# Substitutions in a nanobody against a Flavobacterium DUF1493 family protein

Our target is a DUF1493 family protein from Flavobacterium: MPLSLGLRDEENERINNQLKKLISLVFVPDGWSDTTADEDLSQIGLSLGKLKGITPDELNNHLKDTGLDWANIELFADFMAELSQKQEFENLKPKAVSLYSFIQMGSKMFSFDITSKIARLKQ

Our starting nanobody, numbered sequentially along its chain: EVQLLESGGGEVQPGGSLRLSCAASGFTLSSDLMSWYRQAPGKQREWVSYIIYADIIGYAESVKGRFTISRDNAKNTLYLQMSSLRAEDTAVYYCAKRPPFSAGGTSGSGYDVWGQGTLVTVKP

This is the structural model for those sequences.
């Protein structure tokens, strides 16, 4: 089944815009809402409940199967890492570490930024 | 050795404009959350704006549409362009950085470096 580069680029941009909305929820003071987060997560087939129950490997595969490119997977990992700073989401921390490692292995690119994020998160 | 140095404050008439700068040294403004805060005399420090990456930006409701945060990676400098200034914008303005995840767990602030501040006075 042929895919055009234009269709792939449009899909990457759509996902990127959804992820930017999602990550901003964890940075805006008093901006977090479970309902809004679930709405935004549903655009990539996820929810807060699914994130709590999904294994790292299942999450990695889901994001790949949904069509996130490596830049978008990193944005999602950043979202999970920031969210894991909340006590009720602490179990997301190893899943965020797994996503960062998945990016480095899959993209075949070593990144000091990602290595730094992993080290900081494991503290 | 990690430092943030604010500049560009001063006195301005209502409706006027100022551009604040925050020069960073000892680290690169690449992936850290950068924020502007302000503190009016006798009041608590309040959040004004943040930027993370090149294009994830937020503003406090009280400044939305009047203030613009930006950065210049070549100069390692964060900016706050303020327009349509009002008397209630009078404050010491601070820039601050927060690494993507704070060391030490679930602390609410997480900001590890603050500048000394620059005073903005909007005349009555």
């Amino acid at each position: 089944m042929p895919l055009s580069l234009g269709l792939r680029d449009e899909e990457n941009e759509r996902i990127n815009n959804q992820l930017k909305k999602l990550i901003s929820l964890v940075f805006v003071p008093d901006g977090w809402s479970d309902t809004t987060a679930d709405e935004d997560l549903s655009q990539i087939g996820l929810s807060l409940g699914k994130l709590k129950g999904i294994t790292p490997d299942e999450l990695n595969n889901h994001l790949k199967d949904t069509g996130l490119d490596w830049a978008n997977i990193e944005l999602f990992a950043d979202f999970m890492a920031e969210l894991s700073q909340k006590q009720e989401f602490e179990n997301l921390k190893p899943k965020a570490v797994s996503l960062y490692s998945f990016i480095q292995m899959g993209s075949k690119m070593f990144s000091f930024d990602i290595t730094s994020k992993i080290a900081r998160l494991k503290q | 050795e990690v430092q943030l140095l604010e500049s560009g404050g001063g006195e301005v008439q209502p409706g006027g404009s100022l551009r604040l700068s925050c020069a960073a040294s000892g680290f690169t403004l690449s992936s850290d959350l950068m924020s502007w805060y302000r503190q009016a005399p006798g009041k608590q420090r309040e959040w004004v704006s943040y930027i993370i990456y090149a294009d994830i930006i937020g503003y406090a409701e009280s400044v939305k549409g009047r203030f613009t945060i930006s950065r210049d990676n070549a100069k390692n400098t964060l900016y706050l362009q303020m327009s349509s200034l009002r008397a209630e914008d009078t404050a010491v303005y601070y820039c601050a950085k927060r690494p993507p995840f704070s060391a030490g767990g679930t602390s609410g602030s997480g900001y590890d470096v603050w500048g000394q501040g620059t005073l903005v006075t909007v005349k009555p």

Every structure and outcome here is a computed prediction, and none has been measured in the laboratory.

## F101G and G105A

With F101G and G105A, both in CDR3, the predicted affinity for the target falls. In the parent, our best design so far, Phe101 lies against the target's Ala81, Glu82, Gln85, Lys117, Arg120 and Leu121, while the binder's Gly105 has no lasting partner. The mutant cannot be placed reliably on the target. Losing the ring is the likelier cause, though the two substitutions come together. We keep neither.

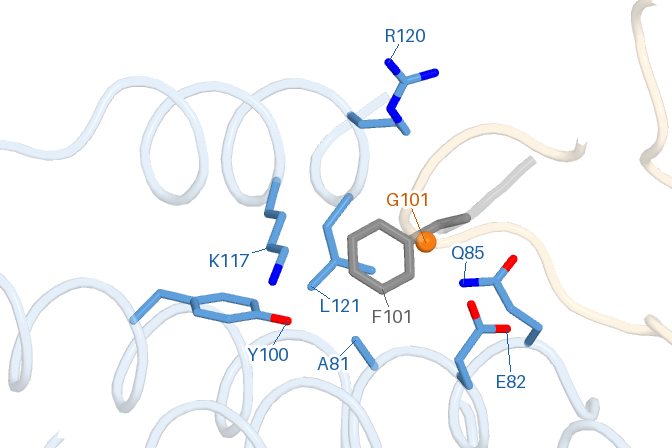
F101G overlaid on the parent's pose, with the old side chain gray, the new orange, and target residues, including Glu82, Lys117 and Leu121, blue. Each close-up shows one of several predicted models, with close polar atoms joined by dashes; a bond that most other predictions lack is treated as absent in the text.

## T106S

In the T106S mutant, the modelled interaction is preserved. Thr106 in CDR3 only grazes the target's Gln85, and serine, one methyl group smaller, makes no persistent contact. Little seems to depend on that touch, and the parent stays.

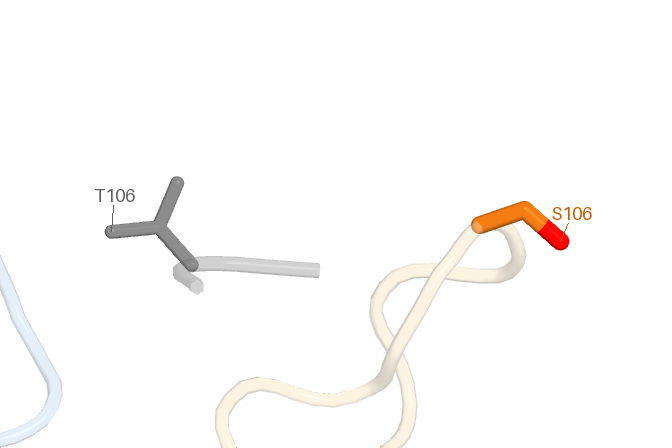
T106S with the parent overlaid on the new pose and no target residue close enough to draw.

## I56Q

With I56Q, this binder is predicted to grip the target far better. Ile56 in CDR2 rests against the target's Lys20 and Ile23. Glutamine keeps only Lys20, and the binder's Asp55 loses its salt bridge to that lysine. A polar amide may suit the surroundings of a lysine, but these contacts do not explain so large a gain. This mutant becomes the parent.

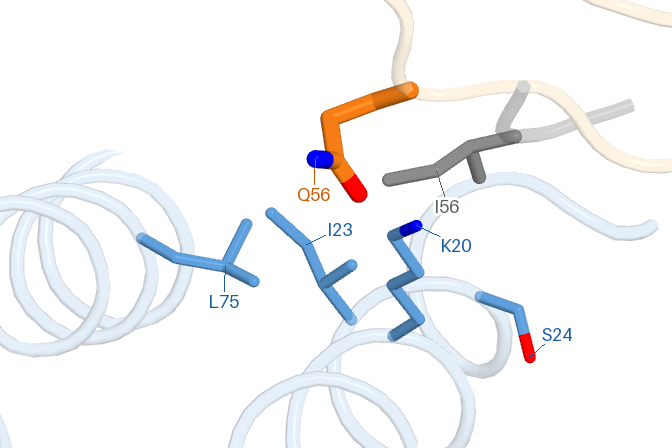
I56Q beside the target's Lys20, Ile23, Ser24 and Leu75.

## D55G

The computed verdict on D55G is sharply reduced binding. In this parent, the binder's Asp55 has no stable contact with the target, and glycine makes none either. Perhaps glycine loosens CDR2, or the negative charge helps from a distance. We keep the aspartate.

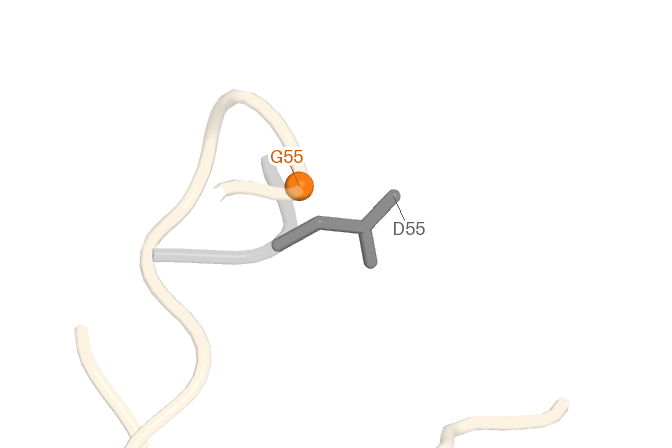
D55G, with no target residue near enough to show.

## I52L and G105R

With I52L and G105R, the predicted affinity drops steeply. Leu52 in CDR2 meets the target's Phe27, as isoleucine does, while position 105 in CDR3 trades a faint contact with the target's Val26 for one with Gln85. The binder shifts, and its Tyr53 loses a hydrogen bond to the target's Glu82. Either the altered branching or the bulky arginine could be responsible, and both are dropped.

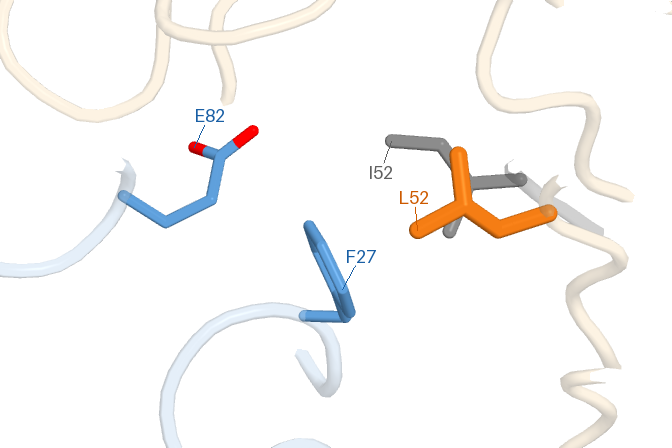
I52L with the target's Phe27 and Glu82.

## L33A

In the L33A mutant, the modelled interaction is greatly weakened. Leu33 in CDR1 presses against the target's Phe27, and with alanine no dependable binding arrangement emerges. A methyl group is probably too short to cover that hydrophobic ring, so leucine stays.

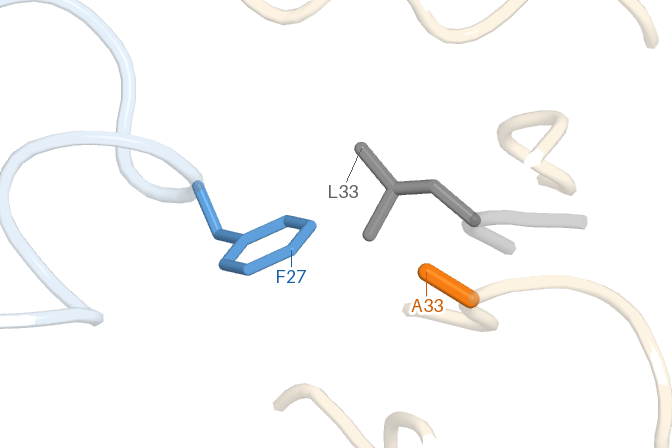
L33A beside the target's Phe27.

## T106S and G108E

With T106S and G108E, both in CDR3, the binder is expected to hold the target better. In the current parent, Thr106 lies against the target's Trp32 and Lys86, whereas serine sits on its Phe27. The binder's Gly108 brushes the target's Val26, Phe27 and Pro29, but glutamate finds no regular partner. The binder's Phe101 also lets go of the target's Arg120.

T106S alone is neutral, but in a different parent, so we cannot safely credit either substitution. We carry both forward.

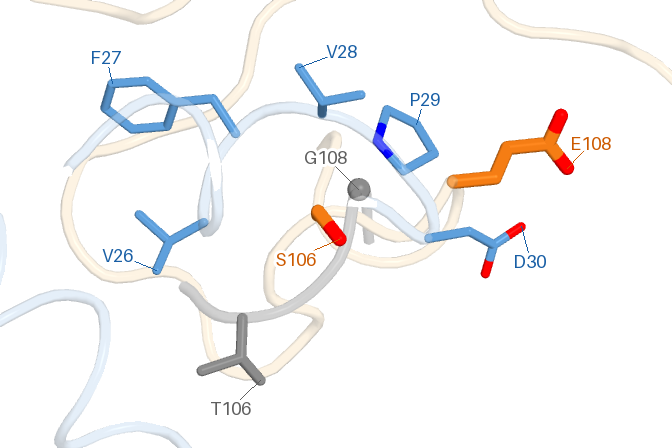
T106S and G108E, with the parent overlaid on the new pose, near the target's Val26 through Asp30.

## Q56I

For Q56I, the predicted verdict is much poorer binding. The parent's Gln56 now both leans on the target's Lys20 and hydrogen bonds to its backbone. Isoleucine touches the target's Lys20, Ile23 and Leu75, but its side chain cannot make that bond, and the binder's Tyr53 comes away from the target's Ile23 and Phe27. Wider hydrophobic contact apparently fails to repay those losses. Glutamine stays.

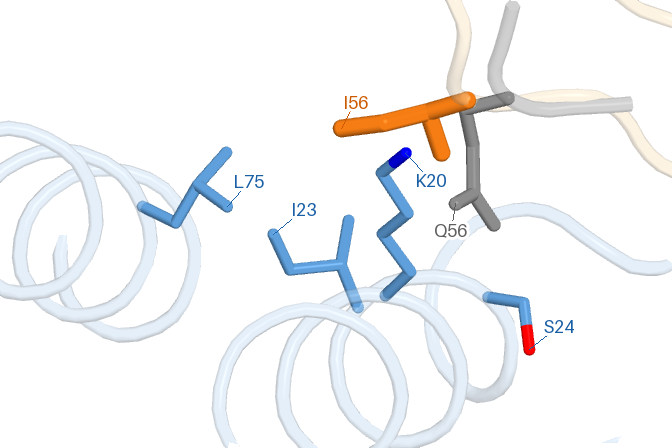
Q56I among the target's Lys20, Ile23, Ser24 and Leu75.

## Y53G and F101D

With Y53G and F101D, the computed affinity falls a long way. Tyr53 in CDR2 contacts the target's Ile23, Phe27, Leu75 and Asp78, hydrogen bonding to the last. The binder's Phe101 covers the target's Ala81, Glu82, Gln85, Lys117 and Leu121. Without these rings, the mutant finds no convincing position. Aspartate may also be repelled by the target's Glu82, but we cannot divide the blame. The parent stands.

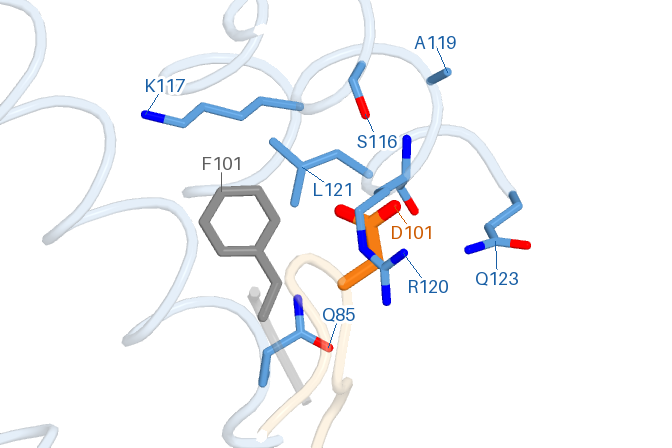
F101D overlaid on the parent's pose, near target residues including Gln85, Lys117, Arg120 and Leu121.

## R98K and F101W

In the mutant carrying R98K and F101W, the predicted interaction is weakened. Lys98 in CDR3 keeps arginine's salt bridge to the target's Glu82. Trp101 keeps phenylalanine's partners, adding the target's Arg120 and a backbone hydrogen bond to its Gln85, and the binder's Gln56 reaches the target's Ile23. The contacts look richer and so leave the loss unexplained. We take neither substitution.

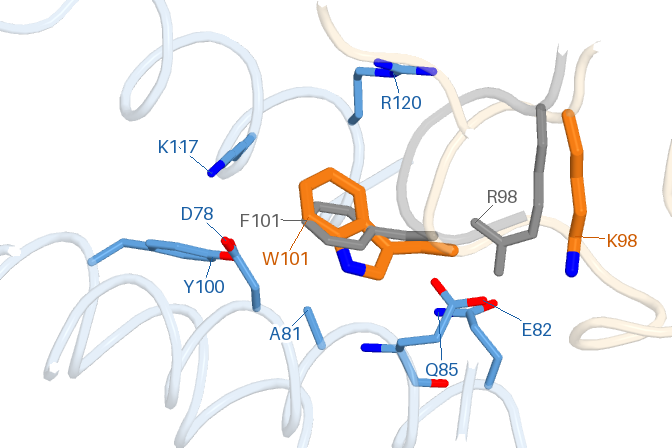
R98K and F101W with target residues including Glu82, Gln85, Lys117 and Arg120.

## G110A

With G110A, the binder grips the target better in the prediction. Neither residue at this CDR3 position is in sustained contact with the target. Elsewhere, though, the binder's Gln56 gains the target's Ile23, and the binder's Phe101 regains the target's Arg120. Alanine allows fewer backbone shapes than glycine, so it may steady the loop. This is our new parent.

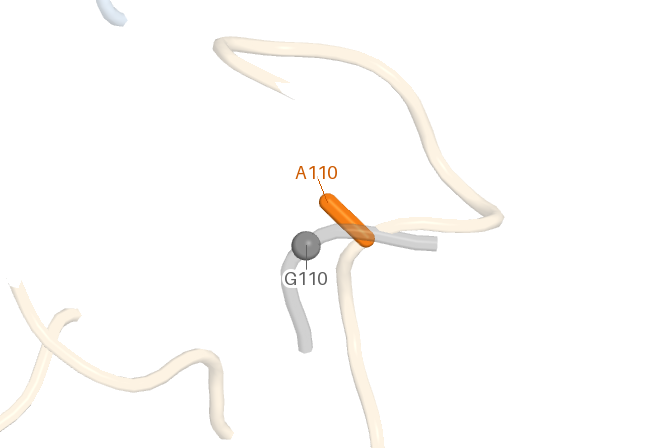
G110A, with no target residue within drawing distance.

## S31N and F101L

The modelled verdict on S31N with F101L is reduced binding. Position 31 in CDR1 skims the target's Arg120 either way. The binder's Leu101 retains most of the ring's contacts but misses the target's Lys117, and the binder's Gln56 no longer rests against the target's Lys20. Leucine may fill the site less well, although we cannot exclude an effect of asparagine. Both are set aside.

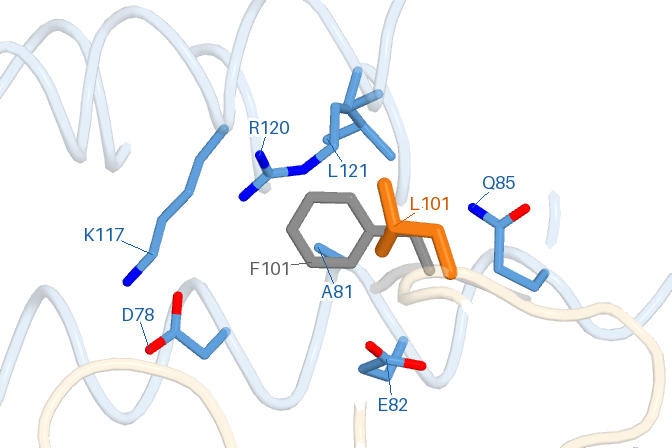
F101L among target residues including Ala81, Glu82, Lys117 and Leu121.

## R98Y

With R98Y, the expected affinity falls sharply. The binder's Arg98 pairs with the target's Glu82, and the tyrosine mutant has no trustworthy placement. A neutral ring cannot replace that salt bridge, and its shape may also fit poorly. We keep arginine.

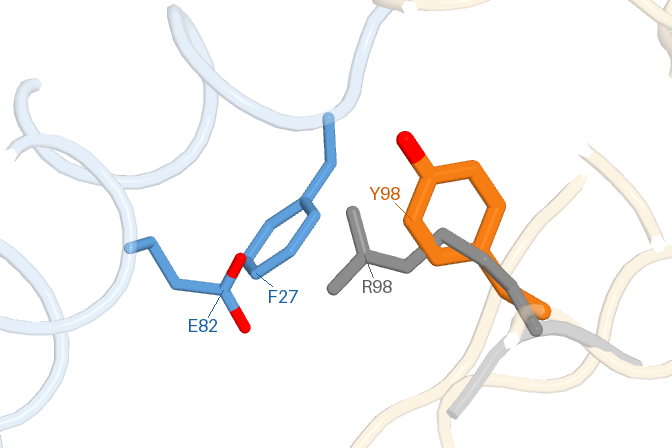
R98Y overlaid on the parent's pose, with the target's Phe27 and Glu82.

## Q56Y and S102G

In the Q56Y and S102G mutant, the computed interaction is much weaker. The binder's Tyr56 still meets the target's Lys20 and Ile23, but lacks glutamine's hydrogen bond. Position 102 in CDR3 exchanges glancing contacts with the target's Glu82 and Gln85 for one with Arg120. The binder's Tyr53 gains the target's Leu75 but loses Phe27, Asp78 and the hydrogen bond to Glu82. This resembles Q56I, though a more flexible CDR3 could contribute. The parent is unchanged.

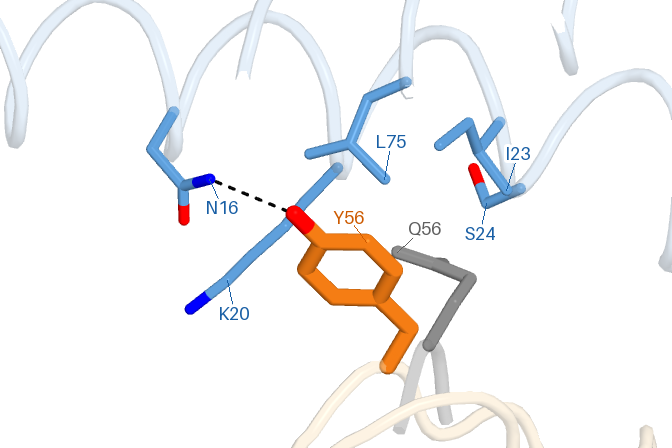
Q56Y near target residues including Lys20, Ile23 and Leu75.

## S31G

With S31G, the binder is predicted to hold the target about as well as before. Its Ser31 only just reaches the target's Arg120, and glycine gives up that contact. The side chain seems dispensable, but with nothing gained we keep the parent.

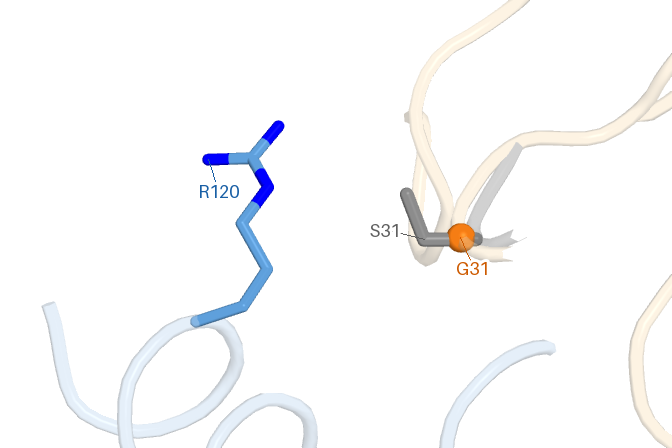
S31G beside the target's Arg120.

## D55G in the current parent

The predicted verdict on D55G is, once again, greatly reduced binding. Neither residue engages the target consistently. This time the binder's Tyr53 loses the target's Phe27, and the binder's Gln56 swaps the target's Ile23 for Leu75. That suggests Asp55 helps to position its CDR2 neighbours, and we retain it.

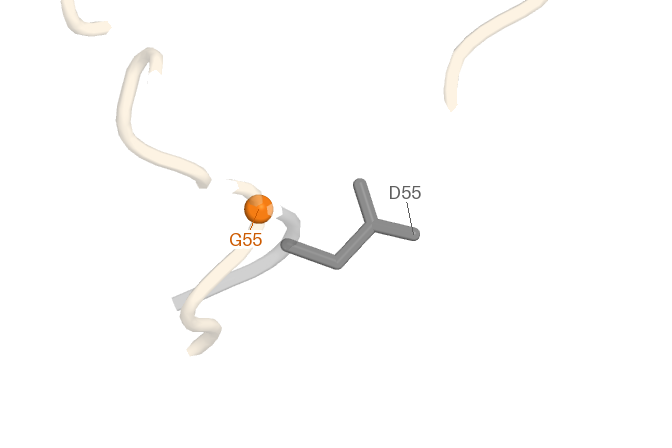
D55G in the current parent, with no target residue close enough to appear.

## What this target wants from a binder

The best design carries I56Q, T106S, G108E and G110A. It has a confidently modelled interface and is predicted to bind far better than the start.

Its sequence is: EVQLLESGGGEVQPGGSLRLSCAASGFTLSSDLMSWYRQAPGKQREWVSYIIYADQIGYAESVKGRFTISRDNAKNTLYLQMSSLRAEDTAVYYCAKRPPFSAGGSSESAYDVWGQGTLVTVKP

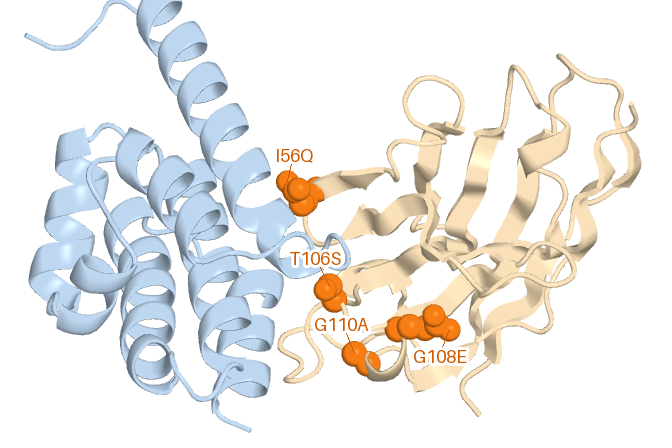
The whole complex, with the target pale blue, the binder pale orange, and the side chains that differ from the start as orange spheres.

The predictions favor a binder that surrounds the target's Phe27 with hydrophobic and aromatic side chains, here Leu33, Tyr50, Ile52 and Tyr53, joined by Ser106. Next door, the binder's framework Trp47 covers the target's Val28 and Pro29. For the binder's Trp47 and Tyr50, contacts are our only evidence.

Against the target's helices, they favor phenylalanine at binder position 101, spanning the patch around the target's Ala81, Lys117 and Leu121, and arginine at 98 to pair with the target's Glu82. At binder position 56 they favor glutamine, which can hydrogen bond to the backbone of the target's Lys20. They also prefer the binder's Asp55 and Ala110, which make no lasting contact, and Glu108 when paired with Ser106.

They argue against shortening the binder's Leu33, replacing its Arg98 with a neutral ring, making position 56 hydrophobic, or putting glycine at 55. Every mutant that replaces the binder's Phe101 also fares worse, though each carries a second substitution. And they warn us against judging by contacts alone, since a side chain can touch more of this target while the predicted binding falls.